# Mutating a nanobody against a periplasmic mercury ion-binding protein

The target was the periplasmic mercury ion-binding protein from Pseudomonadota.

Target sequence: MHRPARIIAVSAALLASSVALAGERTVTLAVDKMTCASCPYIVKQALTRVSGVKRADVSFEEKSATVTFDDAATSVAGLTKATADVGFPSRVVER

Starting nanobody, numbered sequentially along the chain: EVQLVESGGGLVQPGRSLTLSCAASGFTVSTNNMGWYRQAPGKQRELVAAIIRDVILYADSVKGRFTISRDNAKNSIYLQMNSLRPEDTALYYCARIVIGAPEGPSVWGQGTQVTVSS

Computed backbone of the complex, before any changes:
């Protein structure tokens, strides 16, 4: 998150709306049953086919998926359902 | 005796189409997860397309060009490959996929060669 542009702090105090600018949100899922060489690929493709998902980075070593998505198009529940539908239960991890 | 037999490979020019078939015996494709993998020379075998339960998945590199399907009456799966590119050249394998198994797919065919060249 964060960034970079040289933003003018206008005297109005309505900056930094925490809305993920551009409508994006990024979460990390802990993904169960990811024990095979093809598993990260299956999990990645299950997530990226969800409408609104922009990127899914799956780590076999961490047993996790980091997903960037449009929160107006889908939700964390939609993401965890997508992985569960292909046999990989998952849950959101805070931090 | 569990077997998978692939067929339909060949030499084609870029931009053309091929359909691969995979006939299964010893188990029912409709109650198993199934997929197509490919291995190009010097590369690792990679998943191309899969049917996992009711969900169809594709690798990014083939999405929109390849279609996996299942014919339960013939106990077979197919891979329709359109707009073939030289990069699709590989030995293509049909496989039964077991989720959670450490060694990956439990049954492989012998493979069918697809060569895309001018």

All structures and effects on binding described here came from computed models of the complex, and none was measured.

## CDR2 side chains and the CDR3 prolines

In the V55A variant, the predicted bond with the target was weaker than in the starting design. V55, in the nanobody's CDR2, had rested against the target's helical residues D85 and V86. Alanine lacks both of valine's methyl branches and probably covered that patch less well, although the variant could not be placed reliably enough to check.

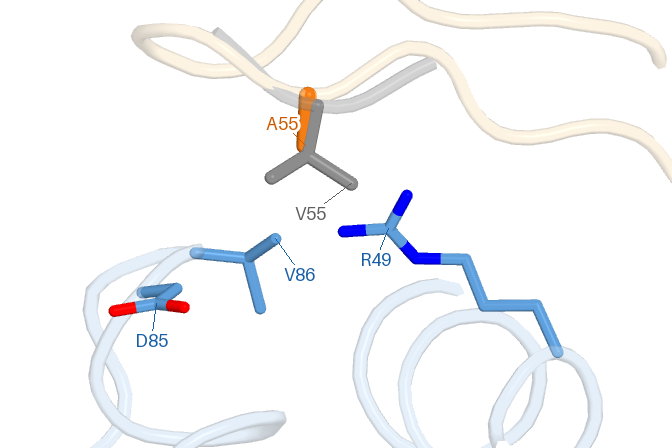
V55A beside target R49, D85 and V86, with the old side chain in gray, the new one in orange and target residues in blue. Each close-up shows one of several predicted models, with close polar atoms joined by dashes; the text counts only contacts that most of the models share.

The model suggested that L57D+P102Q left affinity for the target lower than at the start. L57 in CDR2 had lain against target Q45 and A46, while P102 in CDR3 only grazed target T35 and C36. No dependable binding mode emerged for the variant. Pressing a charged aspartate against the helix in place of leucine was a plausible cost, but the two mutations were not separated.

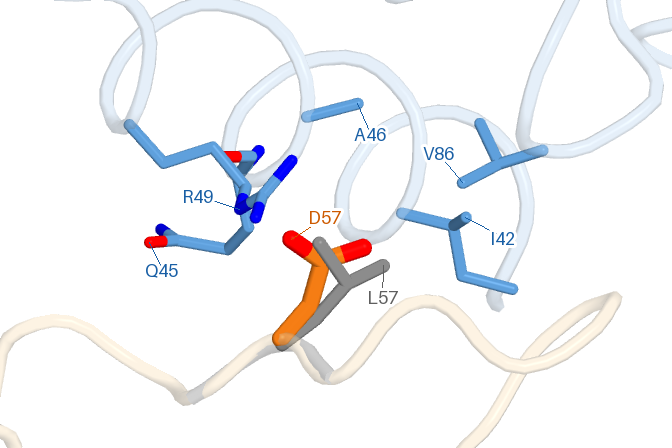
L57D, with the variant superimposed on the earlier design's pose, near target I42, Q45, A46, R49 and V86.

P105E was likely beneficial for binding, relative to the starting design. Neither proline nor glutamate at this CDR3 position kept a consistent contact with the target, so the contacts did not explain the gain. A change in loop flexibility or overall charge may have contributed. This variant became the best design so far.

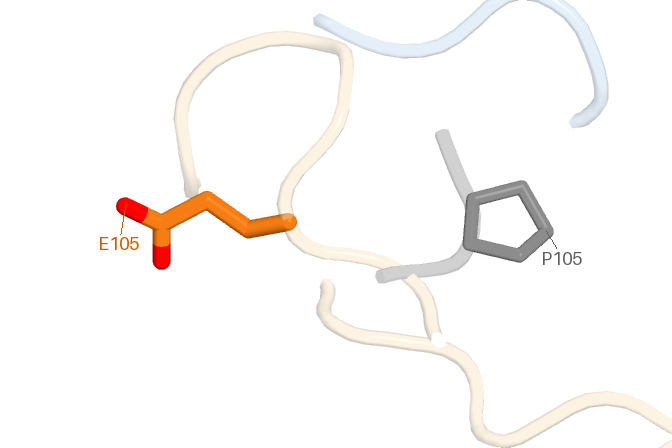
P105E, with the old binder superimposed on the new pose and no target residue near enough to draw.

In the I52Y variant, the modelled interaction with the target was greatly weakened. I52 in CDR2 had fitted against target I42 and V86, two hydrophobic side chains on helices. With tyrosine there, the nanobody's placement became uncertain. The long ring and its polar hydroxyl probably asked too much of a space that suited a compact aliphatic group.

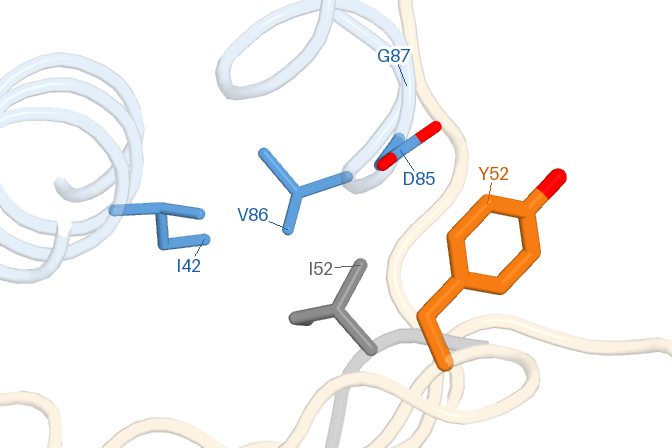
I52Y among target I42, D85, V86 and G87.

In the I52V+G100E variant, predicted binding was stronger than in the best design so far. Valine, one carbon smaller than isoleucine, still met target I42 and V86. G100 in CDR3 had brushed target K33 and T35, whereas the glutamate found no lasting partner. Elsewhere, framework E46 came against target Y41, the backbone of framework L47 hydrogen-bonded to target Q45, and R53 in CDR2 reached target V86. The nanobody seemed to have settled a little differently, though this variant alone could not say which mutation was responsible. Both were carried forward.

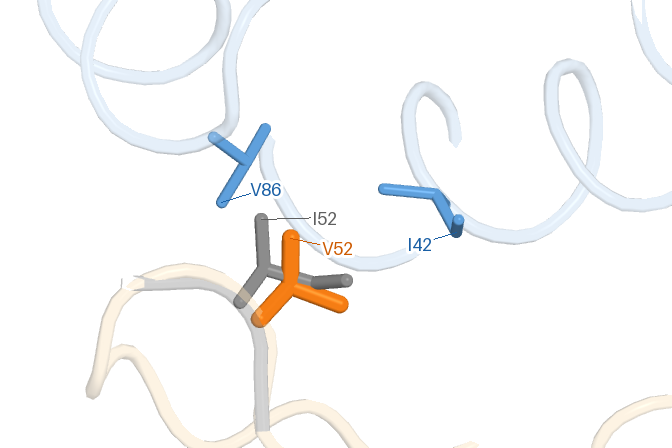
I52V against target I42 and V86.

## The loops and the framework contacts

The model suggested that E100G+S106G left affinity far lower than before. Neither CDR3 residue had been in regular contact with the target. The restored G100 made a backbone-to-backbone hydrogen bond with target K33, G106 had no steady partner, and nanobody I97 reached target I42. However, the framework contacts with target Y41 and Q45 disappeared, and nanobody L57 lost target A46. Two extra glycines may have loosened the loop and shifted the nanobody at a cost that the new contacts could not repay.

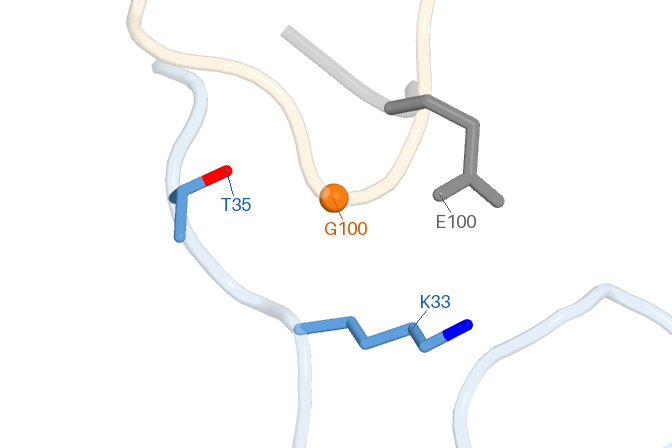
E100G near target K33 and T35.

V52I was likely detrimental to binding, relative to the best design so far. Isoleucine touched target I42 and V86 just as valine had, but nanobody E46, L47 and R53 lost the very contacts they had gained with I52V+G100E. Because this reversal left E100 in place, it isolated a benefit of valine in this background. The smaller side chain perhaps let the surrounding surfaces come closer, and V52 stayed.

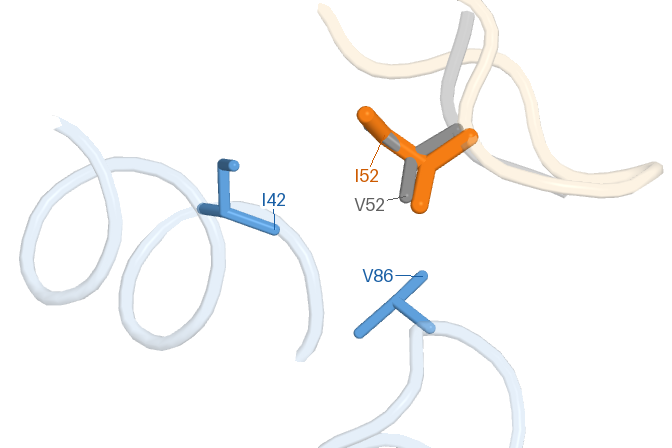
V52I beside target I42 and V86.

## CDR2 along the target helix

In the L57N variant, the predicted interaction was severely weakened. By this stage the nanobody's L57 touched target I42, Q45, A46 and V86, bridging both helical stretches of the site. Asparagine is similar in shape, but its amide needs hydrogen-bond partners that this largely nonpolar spot probably could not supply. The model gave no trustworthy arrangement for the complex.

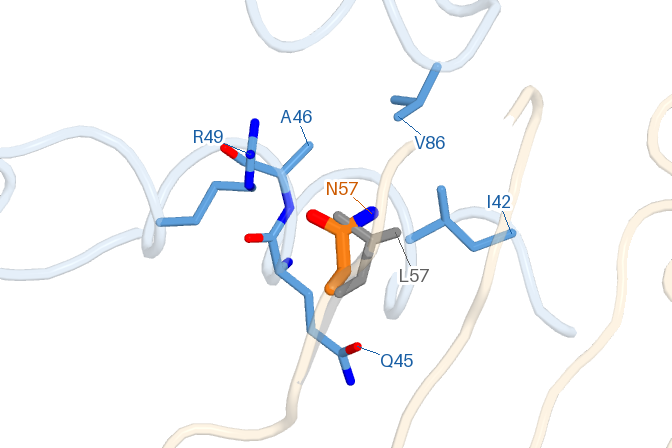
L57N, with the variant overlaid on the earlier design's pose, among target I42, Q45, A46, R49 and V86.

In the L57F+V98I variant, the computed bond with the target was much weaker than in the best design so far. Phenylalanine retained all of leucine's partners and added target R49, while CDR3 residue 98 skimmed target C36 both before and after. Meanwhile, the framework lost its E46 contact with target Y41 and its L47 hydrogen bond to target Q45, and nanobody V55 parted from target R49. The bulky ring may have propped the surfaces apart, although a contribution from V98I could not be excluded.

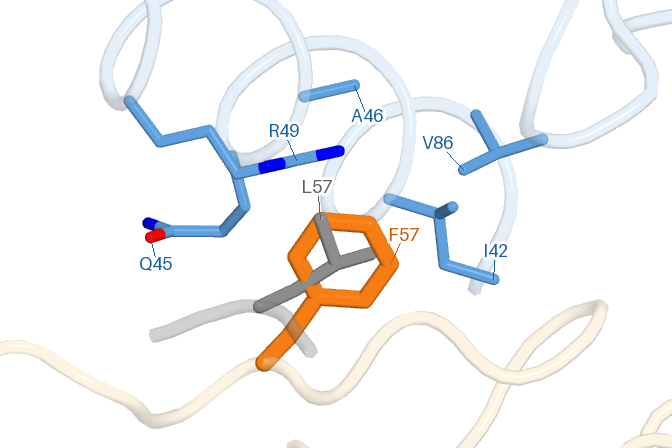
L57F among target I42, Q45, A46, R49 and V86.

The model suggested that I56T left affinity higher than before. This CDR2 residue hydrogen-bonded to target R49 through its backbone with either side chain, and the backbone of nanobody Y58 now gained a hydrogen bond to target Q45. Threonine keeps isoleucine's beta branching while being smaller and more polar, so it may have helped indirectly, by adjusting how this stretch lay along the helix. The mutation was kept.

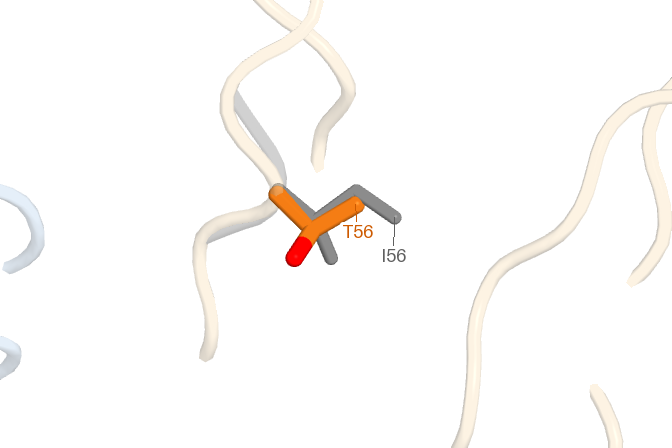
I56T, with no target residue close enough to be shown.

R53H+I99Y was likely detrimental to binding, compared with the design that had just acquired T56. In CDR2, histidine kept arginine's contact with target V86 and hydrogen-bonded to the backbone of target D85. In CDR3, I99 had leaned on target F88. Tyrosine spread over target C39, I42, G87 and F88, hydrogen-bonded to the backbone of target V86, and used its own backbone to bond to target T35.

Framework L47 and K63 also picked up target I42 and Q45, respectively. Against that, nanobody V52 lost target I42, E46 lost target Y41, and the L47 backbone lost target Q45. One reading was that making room for the new rings disturbed a better overall fit, however rich their local contacts looked.

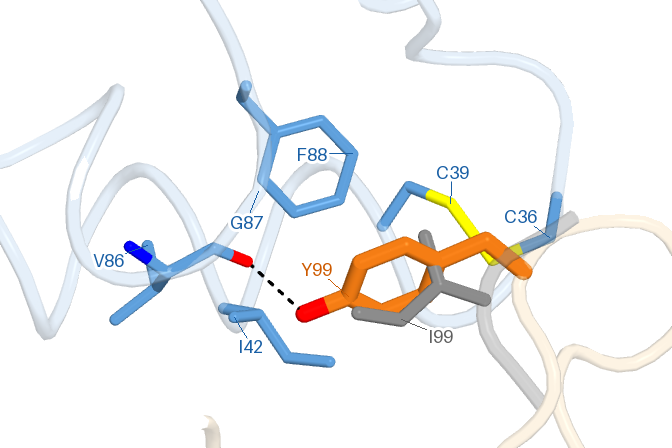
I99Y surrounded by target C36, C39, I42, V86, G87 and F88.

In the Y58N variant, the modelled interaction was weakened. The backbone hydrogen bond from this CDR2 position to target Q45 survived, so the contacts offered no explanation. The aromatic ring may have supported the nanobody's own local structure in a way that asparagine could not.

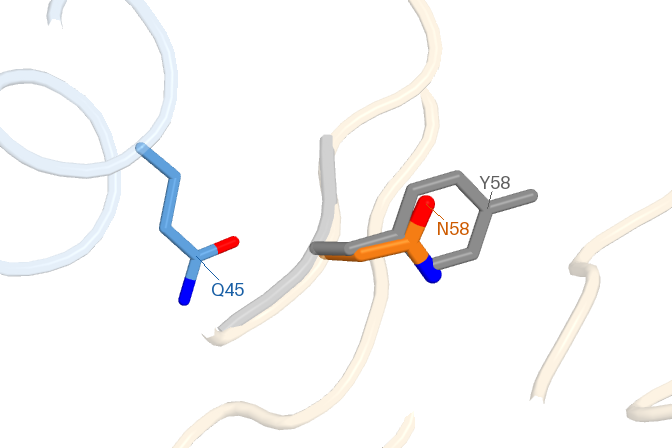
Y58N next to target Q45.

## In and around the CDR contact surface

In the G104L variant, predicted binding was about as strong as in the best design so far. Neither glycine nor leucine at this CDR3 position engaged the target consistently, which fitted a site with room for a larger side chain. The variant was not adopted.

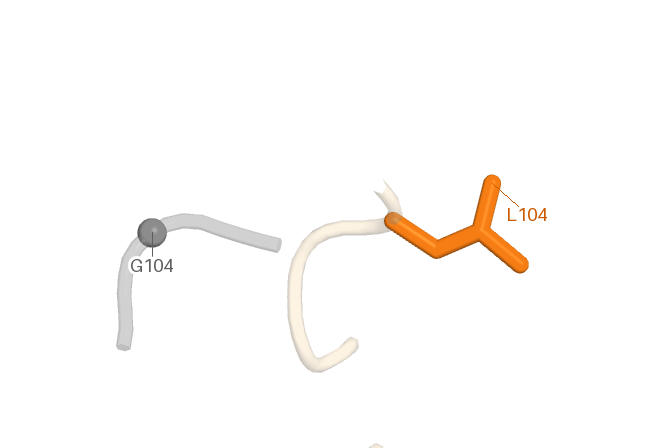
G104L, with the old binder overlaid on the new pose and no target residue within drawing range.

The model suggested that A59N+E100Q left affinity much lower than before. A59 in CDR2 had only just reached target Q45, and the asparagine made a backbone hydrogen bond to target Y41. CDR3 residue 100 still had no regular partner. Nanobody E46 lost target Y41, and the backbones of nanobody L47 and T56 lost their bonds to target Q45 and R49. Extra bulk at position 59 could have displaced these neighbours, or removing the charge at position 100 could have cost a longer-range attraction, perhaps to target K33. The pair left both possibilities open.

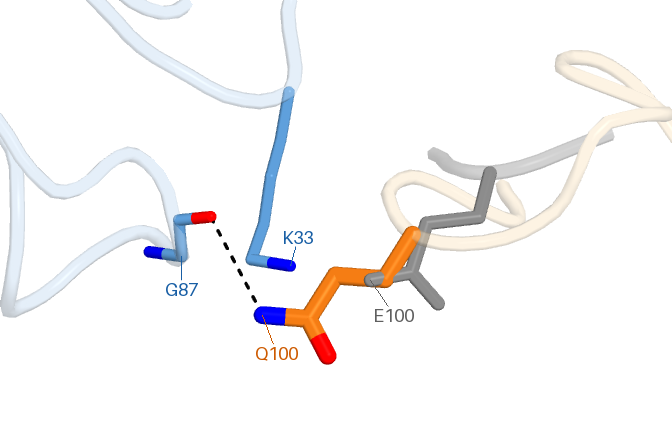
E100Q near target K33 and G87.

V52I, tried again with T56 now present, was likely neutral for binding. Both side chains met target I42 and V86, and nanobody R53 gained a hydrogen bond to the backbone of target A84. This time the framework contacts held, suggesting that valine's earlier advantage depended on the rest of CDR2. The best design so far retained V52.

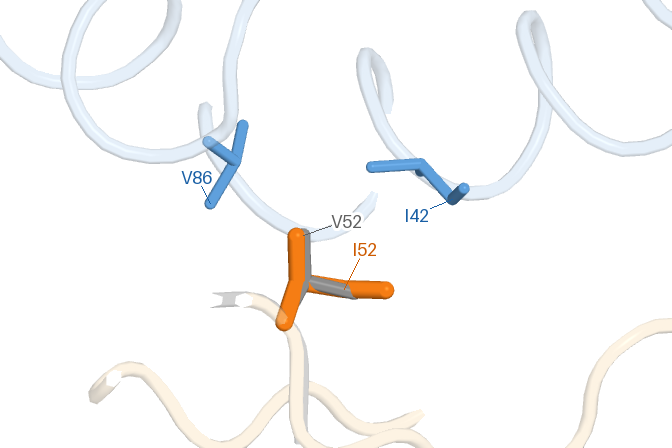
V52I against target I42 and V86.

In the T28S variant, the predicted interaction was essentially preserved. This CDR1 position had no persistent contact with the target in either form, so removing a methyl group while keeping the hydroxyl presumably changed little. T28 was retained.

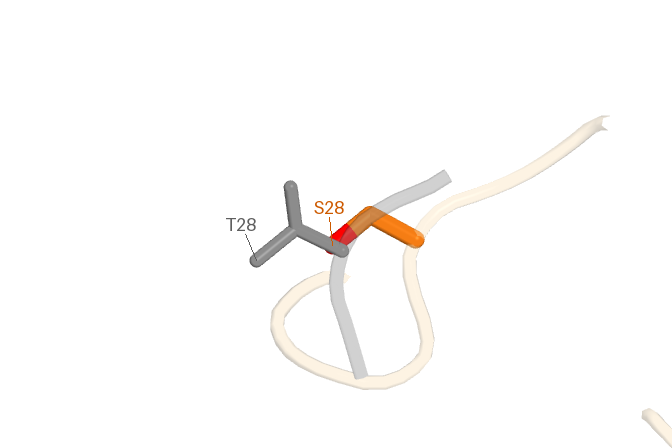
T28S, with no target residue near enough to appear.

In the V98F+G104L variant, the computed bond with the target was stronger than in the best design so far. V98 had lacked a steady contact in that design, and phenylalanine touched target C36 only lightly, while L104 again had no regular partner. The clearer changes were elsewhere in CDR3, where I97 settled against target I42 and P102 against target T35 and C36. Since G104L alone had been neutral, the gain appeared to require V98F, possibly acting together with the leucine to shape the loop. Both mutations were kept.

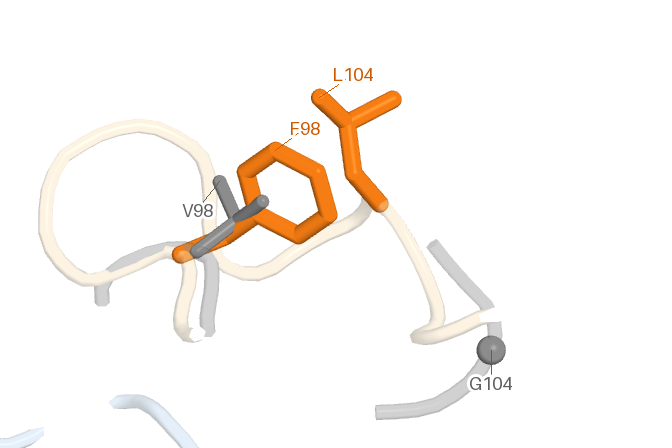
V98F+G104L, with the old binder superimposed on the new pose and no target residue close enough to draw.

## The whole interface

The best design overall carried I52V+I56T+V98F+G100E+G104L+P105E. It was predicted to bind far better than the starting nanobody, and its interface was modelled with confidence.

Final sequence: EVQLVESGGGLVQPGRSLTLSCAASGFTVSTNNMGWYRQAPGKQRELVAAIVRDVTLYADSVKGRFTISRDNAKNSIYLQMNSLRPEDTALYYCARIFIEAPELESVWGQGTQVTVSS

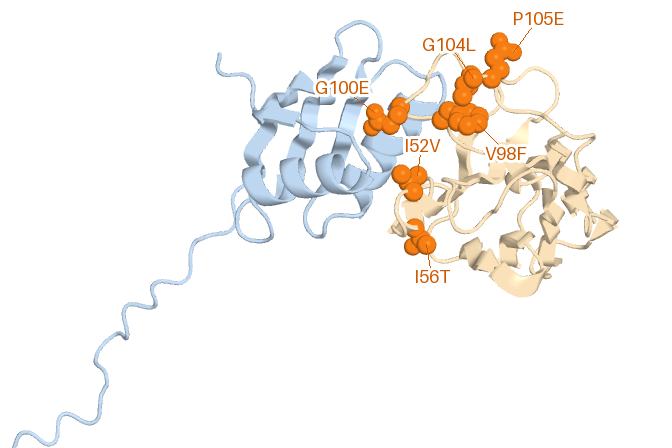
The whole final complex, with the target in pale blue, the nanobody in pale orange and the side chains that differ from the start as orange spheres.

The predictions favored a binder that covered the target's hydrophobic patch at I42, V86 and F88 with moderately sized aliphatic side chains. On the nanobody, that meant valine at position 52 (or isoleucine once T56 was present), valine at 55, leucine at 57 and isoleucines at 97 and 99. Nanobody R53 added to the cover on target V86, and P102 lay over target T35 and C36.

Around that patch, the favored design hydrogen-bonded through Y37 to target S38, through D60 and K63 to target T48, and through the L47 and T56 backbones to target Q45 and R49. Its E46 and L47 rested on target Y41. The models also preferred threonine at 56 and tyrosine at 58, apparently for indirect reasons, and a CDR3 carrying F98, E100, L104 and E105, of which only E105 showed a benefit as a single mutation.

The predictions argued against tyrosine at nanobody position 52, alanine at 55 and a polar residue at 57. From paired mutations, they also cast doubt on aromatic rings at 57 and 99, extra bulk at 59 and added glycines in CDR3. Several disfavored variants gained local contacts while losing framework contacts with target Y41 and Q45, so the side chains to prefer were those that filled their own site and left the rest of the nanobody seated.